# Mutating a nanobody against a Polarella glacialis ACB domain

The starting nanobody lay across a mostly helical face of its target, an ACB domain-containing protein from Polarella glacialis. Structures and binding effects throughout are computer predictions, not measurements.

Target sequence: MAGLEERYQKAVAFVGAWDAGKTMPNDRKLLCYGFFKQAAVGDVDSDQPYAVQFEKRSKWDAWNAVKGMSKEDAMKNYIEELEKQIKDFDPQNSGF

Starting nanobody: QVQLVESGGGLVQAGGSLRLSCGASGTIANAFALGWYRQASGKQRELVASIIGPNVLNYADSVKGRFTISRDNAKNTVYLQMNSLKPEDTAVYYCKAYFYRGGIFTEYWGQGTQVTVSS

Numbering runs sequentially along each chain, without an antibody scheme. The binder's F32, in CDR1, sat against the target's leucines and alanines. CDR2 reached target F35, V66, K67, M69 and N77, while CDR3 covered N26, D27, L30 and the helix from F54 to A65. All mutations were in the binder, and each candidate was compared with the parent sequence, the best design up to that point.

## 1. F32I

F32 rested against target L30, L31, A62 and A65. With isoleucine, the nanobody was predicted to bind worse, and the model found no reliable pose. A shorter, branched side chain probably could not span this hydrophobic patch.

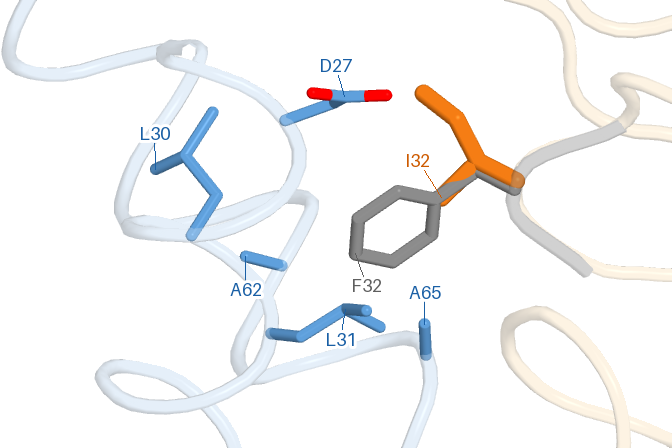
F32I, overlaid on the earlier pose near target L30, L31, A62 and A65, with the old side chain gray, the new one orange and target residues blue. Only one of the repeated predictions is pictured each time, with dashes for its possible hydrogen bonds; the text counts only contacts that most of the models share.

## 2. V56W and N58F

V56 touched target F35 and N77, while N58 hydrogen-bonded to the backbone of target K67 and leaned on M69. The pair was predicted to be harmful, leaving the placement uncertain. Two large rings may have crowded CDR2, though neither was tested alone.

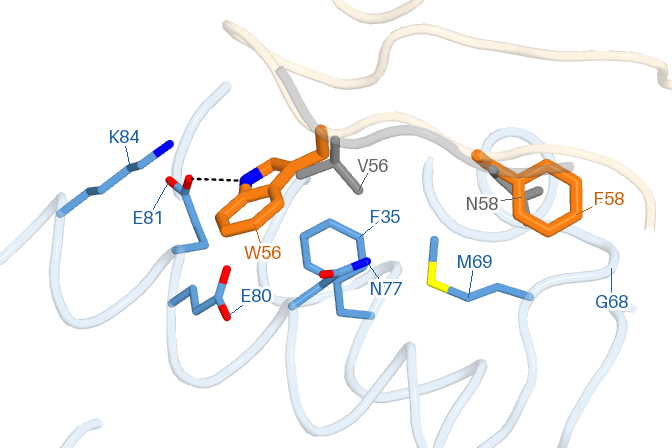
V56W and N58F near target F35, M69 and N77.

## 3. N58V

This candidate replaced only N58, the partner of target K67 and M69. The mutation was predicted to be harmless but no improvement, so the parent sequence stayed. Valine merely grazed target K67, G68 and M69, suggesting that the hydrogen bond was dispensable.

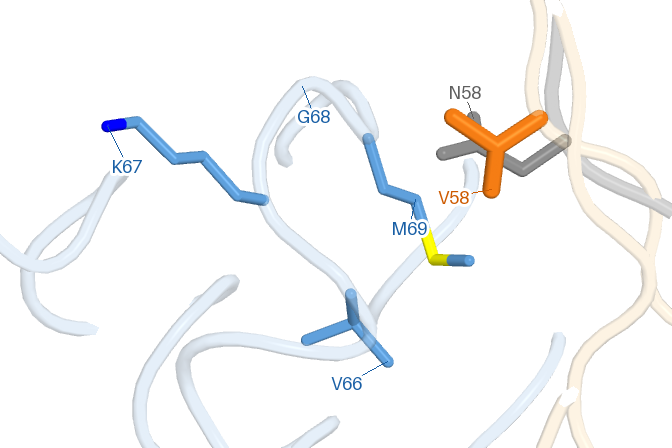
N58V beside target K67, G68 and M69.

## 4. Y100R and F105Y

Y100 lay on target N26, D27 and L30, and F105 on target S58, D61 and A62. Predicted affinity decreased, and no dependable pose emerged. Both mutations made packing side chains more polar, and either could have been responsible.

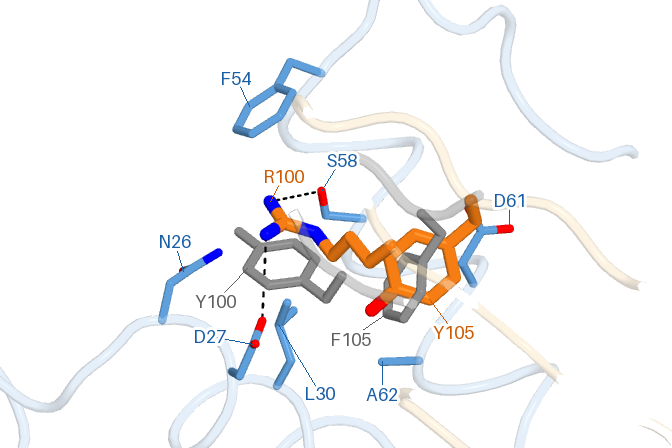
Y100R and F105Y near target N26, D27, L30, S58 and D61.

## 5. F32L

Leucine took the place of F32 on target L30, L31, A62 and A65. By the model, this candidate was less likely to bind, and it could not be placed with confidence. Together with F32I, this suggested that the patch needed the ring's size or flatness as well as its hydrophobicity.

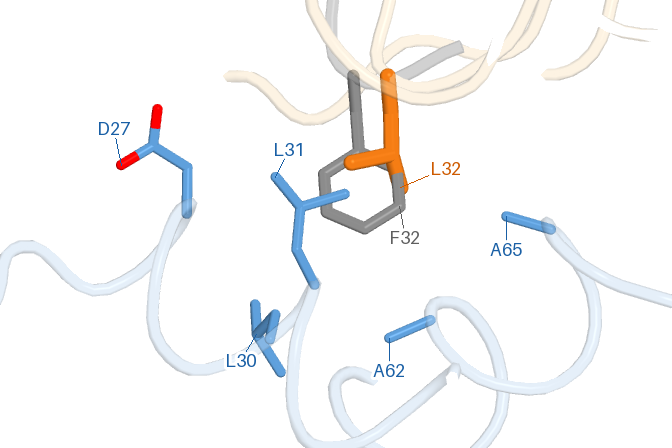
F32L near target L30, L31, A62 and A65.

## 6. Y59I and G103N

Y59 had no consistent target contact, and G103 made a backbone hydrogen bond to target S58. Predicted affinity increased greatly, and this became the parent sequence. N103 kept that bond and added one to target N26, while I59 remained away from the target. The new polar contact was a plausible cause, but an indirect effect of Y59I could not be excluded.

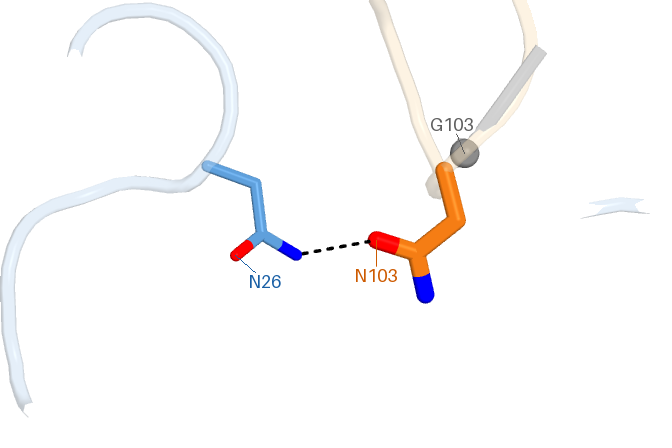
G103N beside target N26.

## 7. F105M

In the new parent sequence, F105 contacted target L30, S58, D61 and A62. Methionine was predicted to be very helpful and was carried forward. It touched only target S58 and D61. Binder Y98 gained a hydrogen bond to target N64, but binder N103 lost its bond to target S58, and binder E107 came near the similarly charged target D61. These mixed changes did not explain the gain; perhaps a flexible side chain let CDR3 settle better.

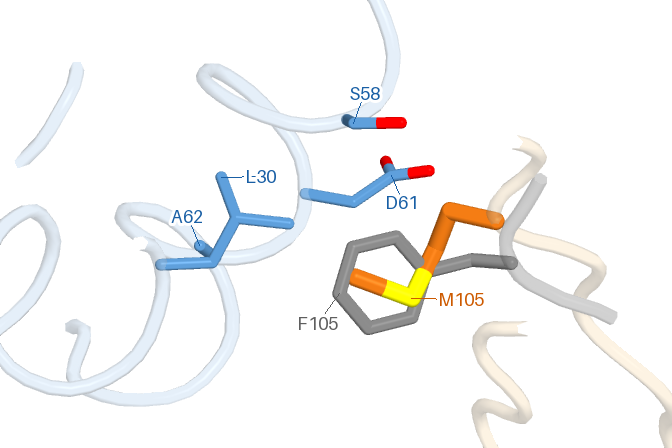
F105M among target L30, S58, D61 and A62.

## 8. I52R and Y100F

I52 sat on target V66, and Y100 on target N26, D27 and L30. This candidate was predicted to bind far worse. The nanobody adopted a different pose, with R52 against target D61 and hydrogen-bonded to its backbone, and F100 on target M69. A long, charged residue may have fitted poorly beside target V66, although Y100F could have contributed.

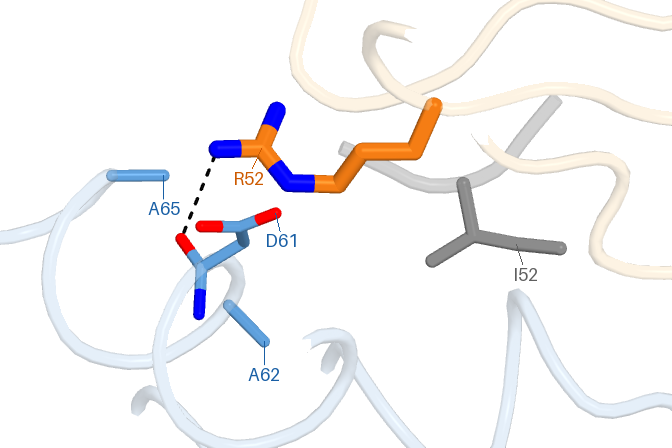
I52R near target D61, A62 and A65, with the old binder overlaid on the new pose.

## 9. I52W

Here I52, the contact for target V66, became tryptophan. Predicted affinity decreased sharply, with no convincing pose. Like the arginine candidate, this pointed to limited room at position 52.

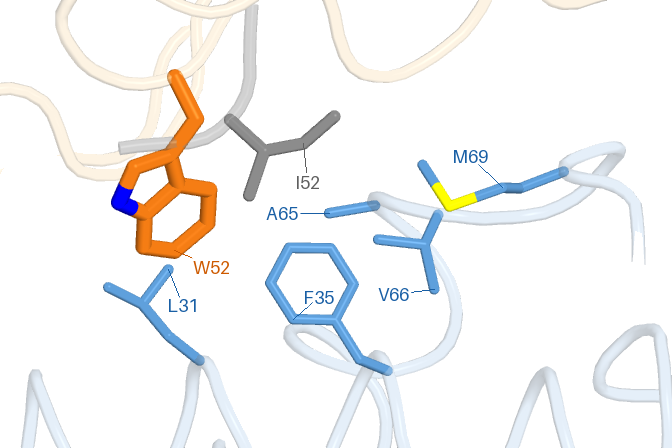
I52W, overlaid on the earlier pose near target F35, A65 and V66.

## 10. G53D and I104T

G53 only brushed target L31, while I104 lay against target F54. Together the mutations were predicted to be very harmful. Both contacts persisted, but binder N55 lost a hydrogen bond to target K84. A charge beside leucine or a hydroxyl beside phenylalanine could each have been costly.

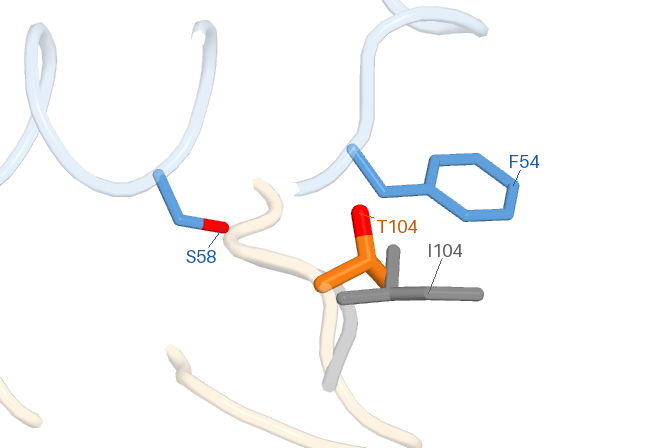
I104T beside target F54 and S58.

## 11. Y100D

Aspartate replaced Y100 over target N26, D27 and L30. The model rated this candidate much less likely to bind and gave no trustworthy pose. Losing the ring's packing and putting a negative charge near target D27 probably both hurt.

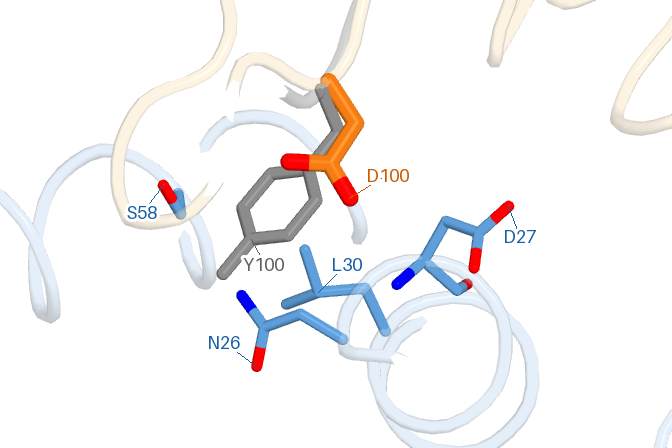
Y100D near target N26, D27 and L30.

## 12. Y100P and I104V

This pair shortened Y100, on target N26, D27 and L30, and I104, on target F54. The result was a large decrease in predicted affinity. P100 reached only target D27, while V104 still met target F54. Binder M105 shifted from target S58 and D61 to L30, binder N55 lost its bond to target K84, and binder E107 formed a salt bridge with target R57. Proline may have distorted CDR3, but its effect was not isolated.

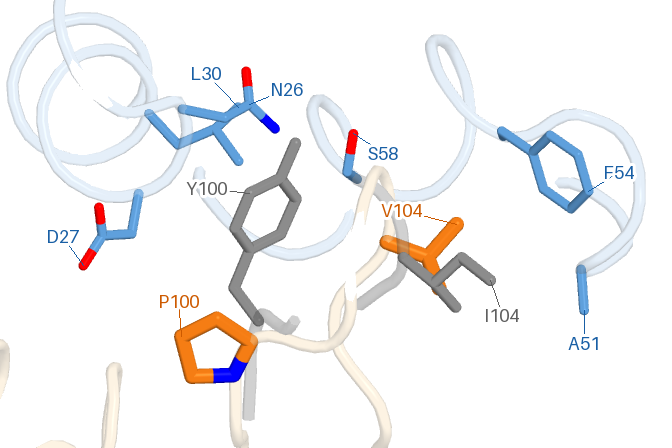
Y100P and I104V near target D27, L30 and F54.

## 13. N55D and N103L

N55 hydrogen-bonded to target K84, and N103 to target N26. The candidate was predicted to bind much worse. D55 formed a salt bridge with target K84, while L103 moved onto target F54 and made a backbone bond to S58. Losing the N26 bond may have outweighed these gains, or the new charge may have carried its own cost.

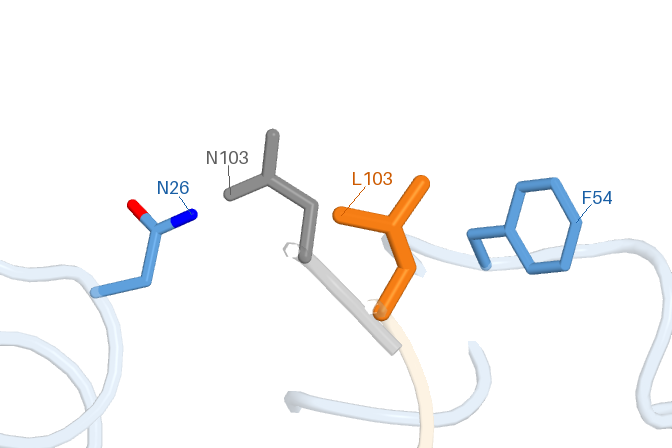
N103L with target N26 and F54.

## 14. Y98L

Y98 hydrogen-bonded to target D61 and N64 and pressed against D61 and A65. With leucine, the nanobody was predicted to bind better, and this became the parent sequence. L98 touched only target D61, but binder S50 and N58 gained hydrogen bonds to the backbone of target A65, and N58 also met target V66. The smaller residue probably let CDR2 approach the helix more closely.

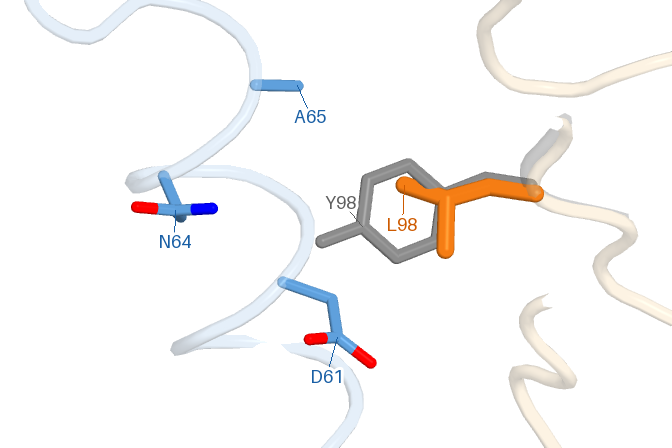
Y98L beside target D61, N64 and A65.

## 15. L57T

Binder L57 made only glancing contact with target M69. Predicted affinity was essentially unchanged with threonine, so it was not kept. T57 stayed just as peripheral, which likely explained the tolerance, and binder L47 picked up contact with target K67.

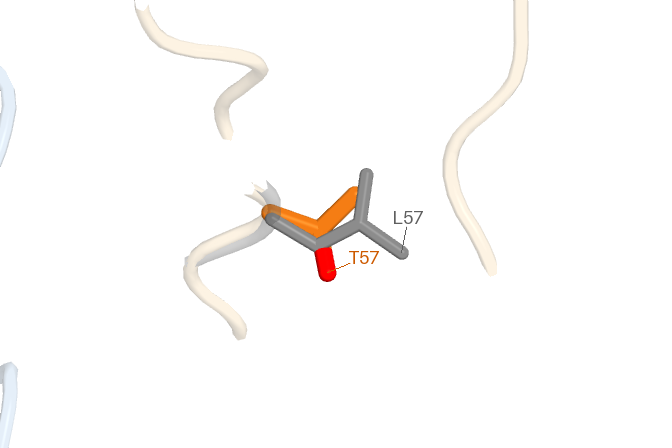
L57T, with no target residue close enough to draw.

## 16. F32L and Y100F

F32 now touched target L30, L31 and A62, and Y100 still covered N26, D27 and L30. The combination was predicted to be harmful. L32 traded target L30 for D27, while F100 kept tyrosine's contacts and added target S58. The earlier F32L result made leucine the likelier cause, though the missing hydroxyl might also have mattered.

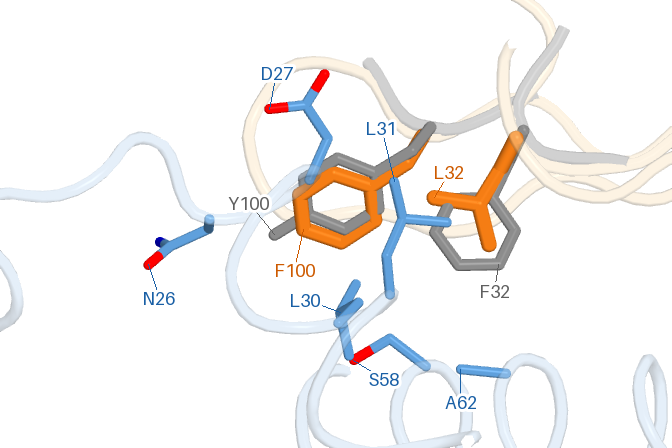
F32L and Y100F among target N26, D27, L30, L31 and A62.

## 17. V56Y and N58I

V56 contacted target F35 and N77; N58 bonded to the backbone of target A65 and K67 and touched V66 and M69. By the model, this candidate was about as likely to bind as the parent sequence, which was retained.

Y56 kept valine's contacts, reached target E80, and hydrogen-bonded to target E81 and K84. I58 kept the packing without the hydrogen bonds. Binder F32, I52 and I104 gained contacts, but binder S50 and N103 lost their hydrogen bonds and L98 left target D61. Gains and losses apparently cancelled.

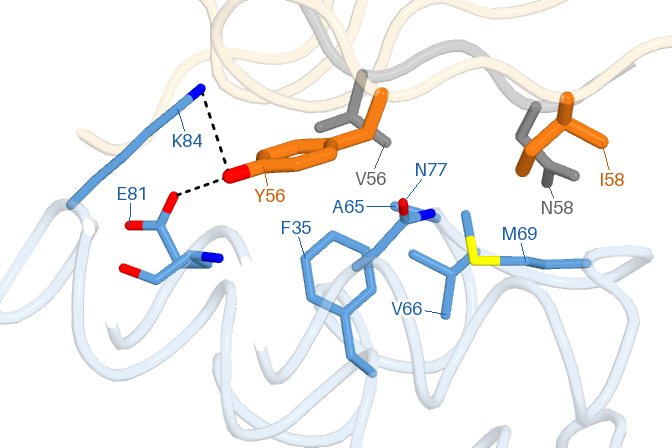
V56Y and N58I near target F35, V66, M69, E81 and K84.

## What this target wants from a binder

The best design was candidate 14, carrying Y59I, G103N, F105M and Y98L. It had a confidently modelled interface and was predicted to bind far better than the starting nanobody.

Final sequence: QVQLVESGGGLVQAGGSLRLSCGASGTIANAFALGWYRQASGKQRELVASIIGPNVLNIADSVKGRFTISRDNAKNTVYLQMNSLKPEDTAVYYCKALFYRGNIMTEYWGQGTQVTVSS

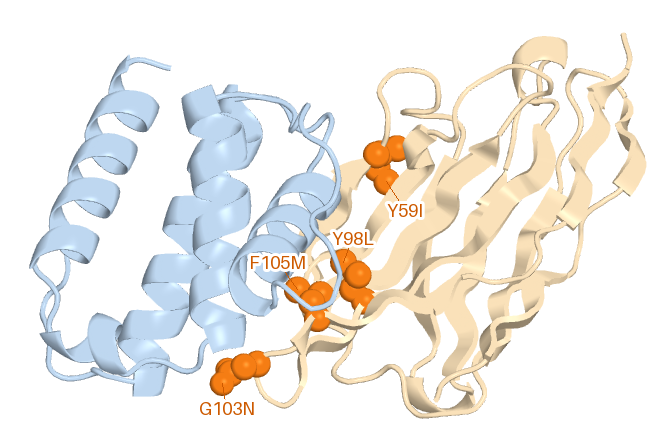
The final complex, with the target pale blue, the binder pale orange and mutated side chains as orange spheres.

The predictions favored keeping the binder's aromatic F32 on target L30, L31 and A62, and Y100 on target N26, D27 and L30. They favored moderately sized, nonaromatic hydrophobic residues along the target helix from F54 to V66: binder I52, L98, M105 and, less certainly, I104. Asparagine at binder 103 seemed to suit target N26, though it was introduced alongside Y59I. Binder positions 56 to 58 were more forgiving.

The predictions disfavored aliphatic replacements at binder 32, bulky residues at 52, aspartate at 100, and two large rings together at 56 and 58. Extra contacts alone did not raise predicted affinity, and two of the gains came from replacing an aromatic residue with one that touched less of the target.